# Fitting a minibinder to a Fibrobacter nucleotidyltransferase domain protein

A surface that mixes oily side chains with charged ones poses an awkward chemical problem. Covering the oily groups is favorable, but stripping water from the charges beside them has a cost. The site on this nucleotidyltransferase domain-containing protein from Fibrobacter is such a surface.

The target sequence is: MQIQKDIIKSKLQDYFAHQDSIDAVILYGSFAKGNFNEYSDIDLVVHSKESLDFDSLATMQVELSLLCGREIDISDLSKAEGVFLHQVMTTGERIKFDHTVFHKYLMKALYFYEDFLPIIRACRAEKIKRFVNGNY

The starting design, an 87-residue helical minibinder, is: MSKKEEALKYIKEVMSPNMKIQTKEALKDLLKVAKEKGATFSKEEIAKVVFDILVDNGLIPEASDEVFEAFKEIFIKNYEKYLKEIQ

Backbone model:
């Protein structure tokens, strides 16, 4: 499994090395954590210096899926927010790294975590307790 | 396309990364509390609570019966996958 991850990671690095407009690529999810099998999807977040349209993302997904032999899910970092952004920036593995881009989105993620995530978790916990206790 | 049809398409075809993560976190938390209380619930009951949490968090823009039924269908189809991912 680690050897397969290293091979796929190398393929991702090579692919994005030729994509000058893409200045950040982050691998996240079960594949990044090493908790995957031969059928697991690969989850990526990318950032582009230029506007990233739907056709560009779709093309990239098809090309990478063929290259890696697995389904690839690509999300746009510039549109990432909330729990997703926090998870990506704090636990994701960097395939392609730009310090300015990384710092910008990490700060946004930490702001969300410190100021909003506790409220979201408290509201969820309250609703779950009401449901389990028969008060739903 | 109406807001209802847009919400259904969004849920049925492309589940946002935020929605997927919060769905799994809600499921994990619910199952933990249920286990502590010795309670069991159907997938349908669990789907309703998870849906309501996503609505509260603004991840699902409209809470119509049609949107819930679409969410429930997707949630139940993926239930075993979610269980594996939250271990």
């Amino acid at each position: 499994m680690q050897i397969q991850k290293d091979i796929i990671k190398s393929k991702l690095q090579d692919y994005f090395a030729h994509q000058d407009s893409i200045d950040a690529v982050i691998l996240y999810g079960s594949f990044a954590k090493g908790n995957f099998n031969e059928y697991s999807d690969i989850d990526l977040v990318v950032h582009s210096k230029e506007s990233l349209d739907f056709d560009s993302l779709a093309t990239m997904q098809v090309e990478l899926s063929l290259l890696c032999g697995r389904e690839i899910d690509i999300s746009d970092l510039s549109k990432a927010e909330g729990v997703f952004l926090h998870q990506v920036m704090t636990t994701g593995e960097r395939i392609k790294f730009d310090h300015t881009v990384f710092h910008k989105y990490l700060m946004k993620a930490l702001y969300f975590y410190e100021d909003f995530l506790p409220i979201i978790r408290a509201c969820r916990a309250e609703k779950i307790k009401r449901f389990v206790n028969g008060n739903y | 396309m109406s807001k209802k049809e847009e919400a259904l398409k969004y849920i049925k075809e492309v589940m946002s990364p935020n929605m997927k993560i919060q769905t799994k976190e809600a499921l994990k938390d619910l199952l933990k509390v249920a286990k502590e209380k010795g309670a069991t619930f159907s997938k349908e009951e669990i789907a309703k609570v998870v849906f309501d949490i996503l609505v509260d968090n603004g991840l699902i823009p409209e809470a119509s019966d049609e949107v819930f039924e679409a969410f429930k269908e997707i949630f139940i189809k993926n239930y075993e996958k979610y269980l594996k991912e939250i271990q």

Every structure here, and every gain, loss or tie, is computed rather than measured. Each candidate is made from the current lead, initially the starting design, and all edits are to the binder.

## 1. What do P17W and V33Y do?

They are predicted to be tolerated, scoring about level with the current lead. On binder helix 2, W17 keeps proline's contact with target F84 and adds Y28. Y33 still packs against target I128 and V132, while also reaching K129 and hydrogen bonding to N133. The extra contacts bring no clear benefit, and neither edit is kept.

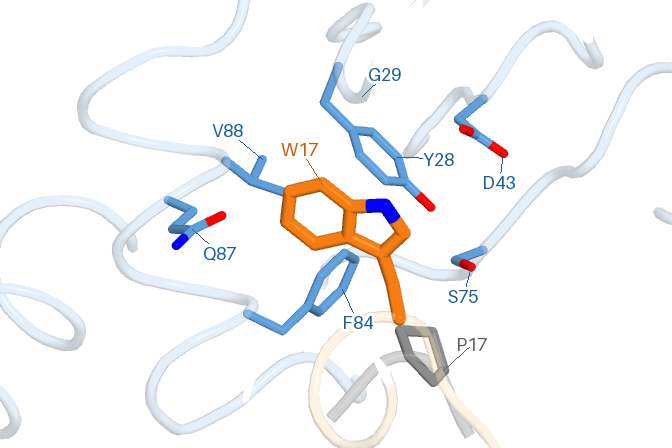
P17W is shown near target Y28 and F84, with the old side chain gray, the new one orange and target residues blue. Each close-up shows one of several predicted models, with close polar atoms joined by dashes; the text follows the consensus of the predictions, so the two can differ.

## 2. How do E25M, A34G and F41V fare?

This candidate scores below the current lead and cannot be placed reliably on the target. Methionine cannot form E25's salt bridge to target R124, and valine is smaller than the loop residue F41, which covers target F131 and V132. Glycine may also loosen helix 2, so any of the three could contribute.

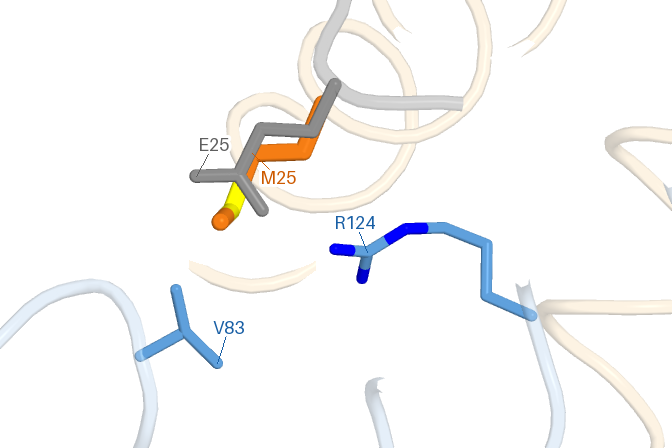
E25M is shown with target V83 and R124.

## 3. What about E45M, V49W and K81R?

The combination is predicted to be damaging. On binder helix 3, E45 and V49 normally lie against target F131, with V49 also meeting Y136, while K81 on helix 4 only grazes the target. Tryptophan may be too bulky at position 49, though there is no dependable structure to check.

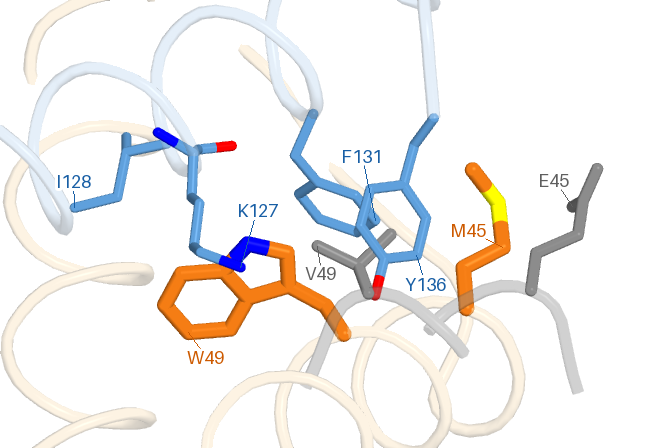
V49W and E45M appear beside target F131 and Y136.

## 4. What follows from E25R, L30Q and K37R?

The candidate scores far below the current lead, with no settled binding arrangement. E25R turns a salt bridge with target R124 into a likely repulsion, and L30Q puts a polar amide where leucine meets target I128 and F131. K37R, beside target V132, is chemically milder, but its effect is not isolated.

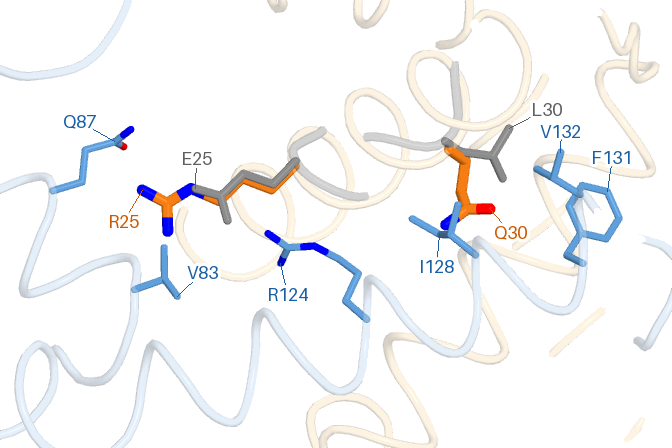
E25R and L30Q are overlaid on the earlier pose near target R124, I128 and F131.

## 5. How does the site respond to L30F and E45W?

The pair scores below the current lead. Binder L30 and E45 both touch target F131, so two large rings might crowd each other there. The modelled complex is too uncertain to confirm this.

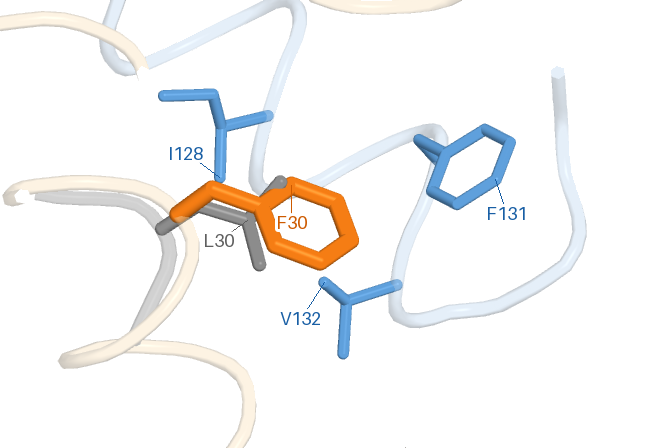
L30F is drawn with target I128, F131 and V132.

## 6. Do Q22R and N57S make a difference?

Both together are predicted to be tolerated, and the current lead stays. R22 retains glutamine's contact with target V83 and adds I120, but sits near the like charge of target R124. S57 packs against target I120, which asparagine only brushes. Elsewhere, binder E25 gains a salt bridge to target R121, while binder E45 loses target F131. These changes may cancel.

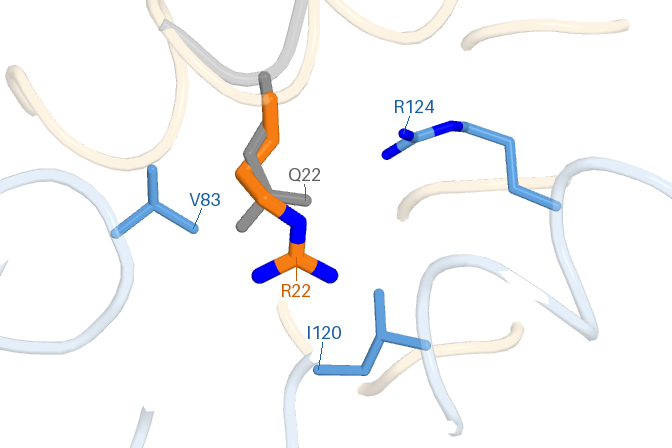
Q22R is shown among target V83, I120 and R124.

## 7. Where do L30I and V49Q leave the design?

It scores below the current lead, and its placement is unclear. Isoleucine branches closer to the backbone than leucine, which may spoil the fit against target I128 and F131. Glutamine brings polarity to valine's spot against the rings of target F131 and Y136.

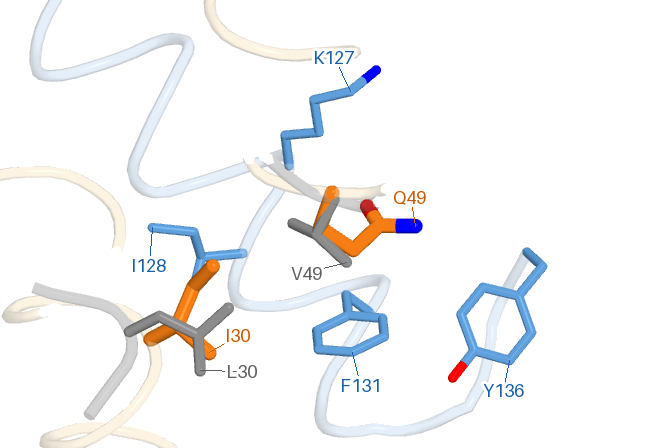
L30I and V49Q appear with target I128, F131 and Y136.

## 8. What happens with A34M, K48L and D52Y?

These edits are predicted to be severely damaging, leaving no trustworthy pose. Binder A34 and K48 hardly reach the target, whereas D52 rests against target K127 and hydrogen bonds to Y136. Losing that small acidic partner is a plausible cause, though added bulk at position 34 could also matter.

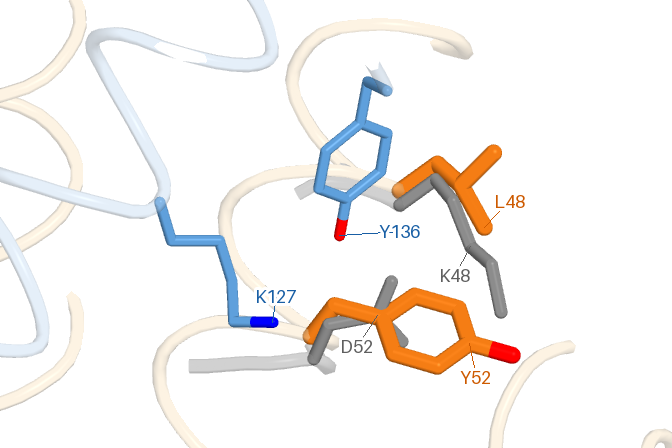
D52Y and K48L are overlaid on the earlier pose beside target K127 and Y136.

## 9. How do N18S, L30G and V33L compare?

They score below the current lead, without a clear docking position. Binder N18 hydrogen bonds to the backbone of target V83 and F84, which serine may be too short to reach. Glycine removes L30's packing side chain altogether, and a larger residue at 33, against target I128 and V132, evidently does not rescue the set.

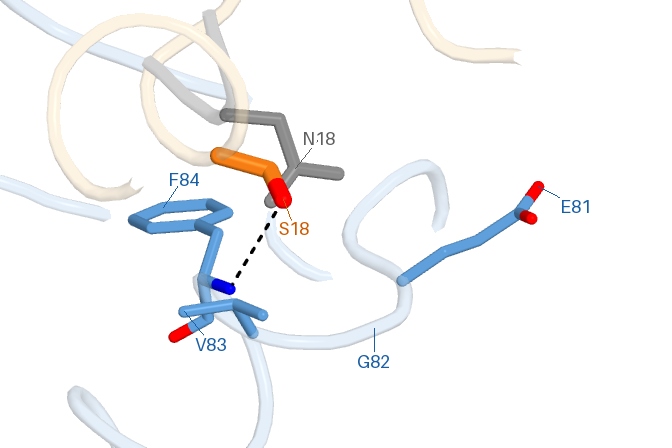
N18S is drawn near target E81, G82, V83 and F84.

## 10. What is the effect of D29Q, L30D and E45L?

This candidate scores far below the current lead. D29Q removes the charge that pairs with target R124, L30D places a charge against the oily target I128 and F131, and E45L alters another F131 contact. Burying aspartate is probably costly, although no reliable complex emerges to show it.

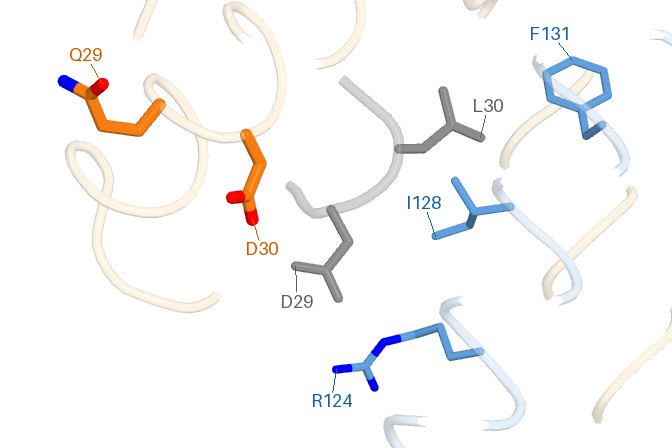
L30D and D29Q are overlaid on the earlier pose near target R124, I128 and F131.

## 11. What comes of N18E and V49L?

The pair scores far above the current lead, and both edits carry forward. E18 preserves asparagine's hydrogen bonds to the backbone of target V83 and F84, while its packing shifts from F84 to E81, G82 and V83. L49 keeps valine's contacts with target F131 and Y136 and adds K127.

A carboxylate is a good partner for backbone NH groups, and leucine offers extra reach while suiting a helix, so either edit or both may be responsible. Elsewhere, binder N57 gains contact with target I120, while binder I21, Q22 and D52 lose their packing against target Q87, V83 and K127, respectively.

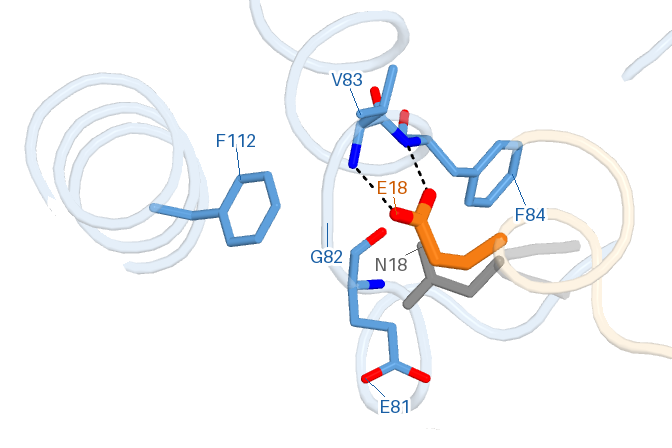
N18E is shown with target E81, G82, V83 and F84.

## 12. What do F41H, D56Y and N57F bring?

They are predicted to be damaging. H41 keeps phenylalanine's contacts with target F131 and V132, though it is more polar. On helix 3, Y56 and F57 both reach target C123, and F57 retains I120, but D56's salt bridge to target K127 gives way to simple packing. The new contacts may not repay the lost charge pair.

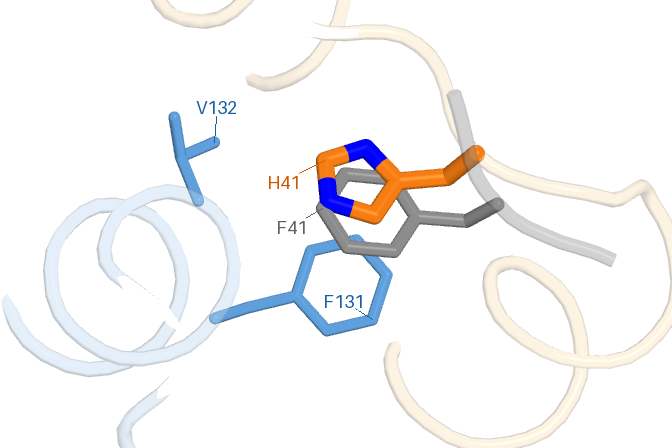
F41H appears beside target F131 and V132.

## 13. How do I21L, A26Q and N57M turn out?

The candidate scores far below the current lead and has no well-defined pose. I21L reshapes the side chain lying on target V83 and F84. A26Q lengthens a small residue just within reach of target R124 and I128, and N57M changes the contact with target I120. Crowding is possible, but the contacts do not single out a cause.

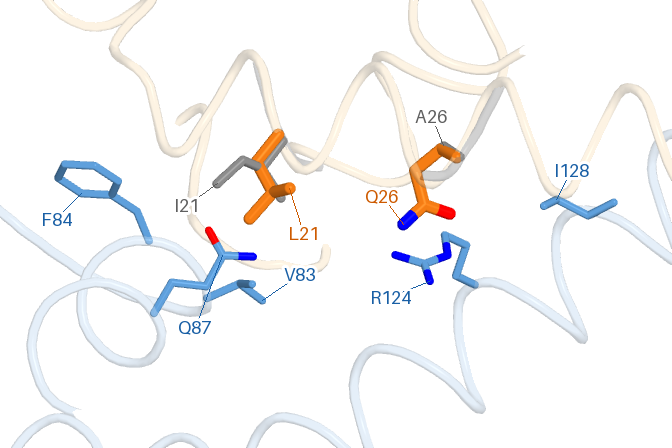
I21L and A26Q are overlaid on the earlier pose near target V83, F84, R124 and I128.

## 14. What about M19F, D29E and K48R?

This set is predicted to be advantageous, and the candidate becomes the current lead with all three edits. E29 keeps aspartate's salt bridge to target R124 and adds packing against A125 and I128, presumably through its extra methylene. Binder I53 also picks up target I128, while N57 slips from target I120.

F19, like methionine, makes no consistent target contact, and R48, like lysine, only skims target Y136. D29E offers the most visible explanation, but it is not tested alone.

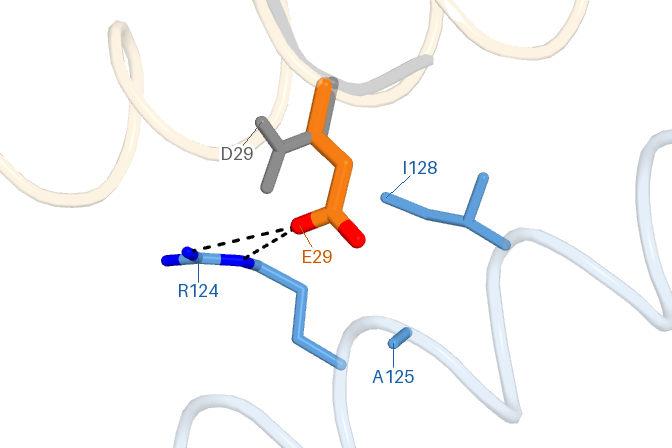
D29E is drawn with target R124, A125 and I128.

## 15. What changes with I21Y and E25D?

The pair is predicted to be strongly damaging. Y21 keeps target V83 and gains a hydrogen bond to R121, but loses isoleucine's contact with F84. D25 retains the salt bridges to target R121 and R124, while binder Q22 loses the hydrogen bond it makes to R124 in the current lead. Preserving charge pairs appears insufficient when the neighboring fit changes.

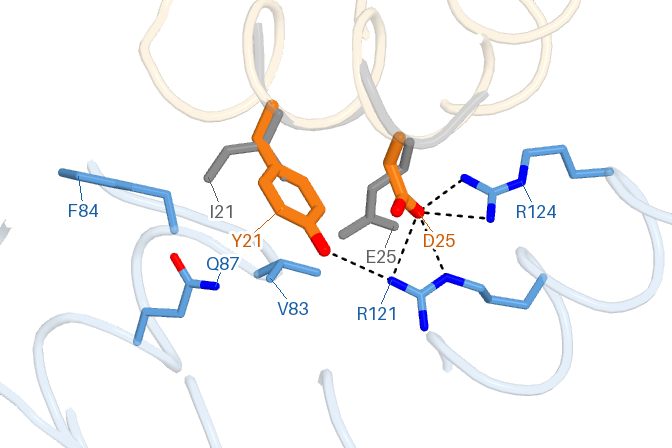
I21Y and E25D are shown with target V83, F84, R121 and R124.

## 16. How does the design take I21N, Q22F and V33Y?

It scores far below the current lead, with its orientation unresolved. Asparagine makes the contact with target V83 and F84 polar, and phenylalanine cannot supply Q22's hydrogen bond to target R124. Because V33Y is tolerated in candidate 1, suspicion falls on the other two edits, although the background differs.

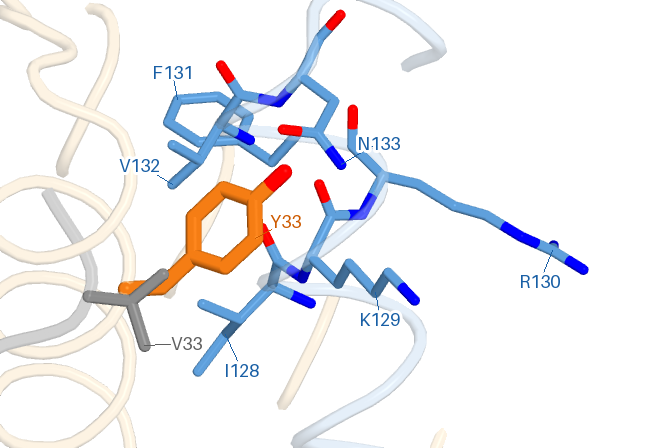
V33Y is overlaid on the earlier pose near target I128, V132 and N133.

## 17. What if L30F and E45W come with N57V?

The result scores far below the current lead and again lacks a credible pose. As in candidate 5, the two rings may crowd the area around target F131. Binder N57 scarcely meets target I120, but valine there could weaken helix 3.

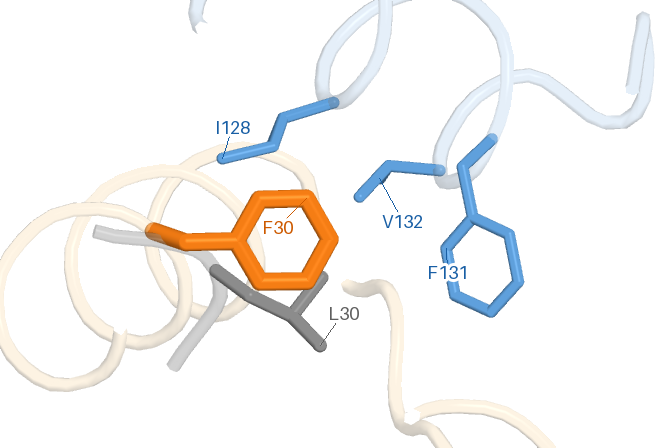
L30F is overlaid on the earlier pose beside target I128, F131 and V132.

## 18. Where do E18L, E29V and F41I land?

They are predicted to be highly damaging, and no convincing complex forms. Leucine cannot reproduce E18's hydrogen bonds to the target backbone, valine cannot pair with target R124, and isoleucine removes the ring lying against target F131 and V132. Each loss could contribute.

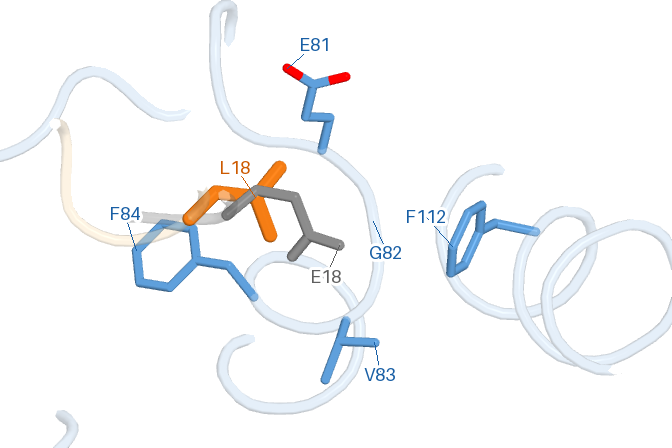
E18L is overlaid on the earlier pose near target E81, G82, V83 and F84.

## 19. What results from E18I and I21K?

This candidate scores far below the current lead, with an uncertain position on the target. Isoleucine offers no side-chain hydrogen bonds to the backbone of target V83 and F84, while lysine brings a charge to their oily side chains. The chemistry seems mismatched at both positions.

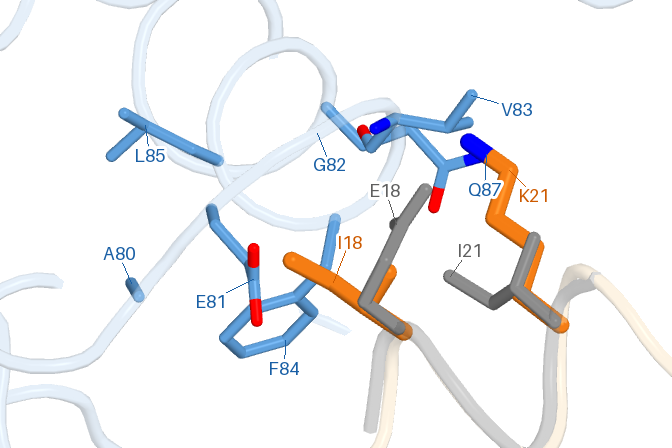
E18I and I21K are overlaid on the earlier pose around target V83 and F84.

## What does this target want from a binder?

The best design is candidate 14, which carries N18E, M19F, D29E, K48R and V49L. It scores far above the starting design, and its interface is predicted with confidence.

Its sequence is: MSKKEEALKYIKEVMSPEFKIQTKEALKELLKVAKEKGATFSKEEIARLVFDILVDNGLIPEASDEVFEAFKEIFIKNYEKYLKEIQ

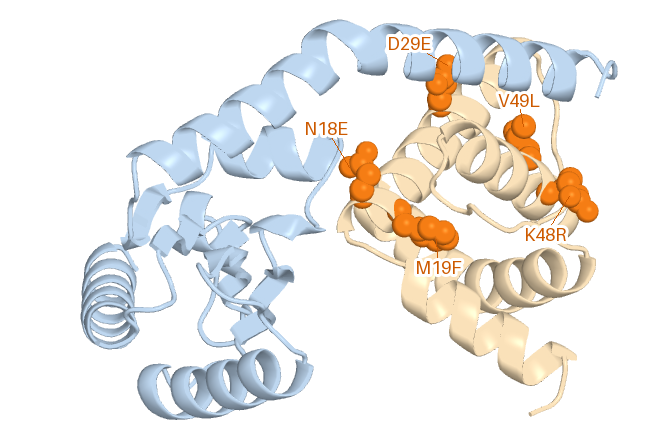
The final complex shows the target in pale blue and the binder in pale orange, with side chains that differ from the start as orange spheres.

Around target V83 and F84, the predictions favor a hydrogen bond acceptor at binder position 18, glutamate in the best design, beside isoleucine at 21. Along the target's basic stretch they favor acids: binder E25 pairs with R121 and R124, E29 with R124, and D56 with K127. Binder Q22 and D52 add hydrogen bonds to target R124 and Y136, respectively.

Over target I128, F131, V132 and Y136, the favored cover is hydrophobic, supplied by binder L30, V33, F41, L49 and I53. Every candidate that replaces I21, L30 or F41 scores lower, though always alongside other edits.

The predictions argue against polar groups on the oily patches, against removing or reversing the paired acids, and against adding large rings around target F131. They lean toward modest extensions that preserve existing interactions, since extra contacts alone do not ensure a better design.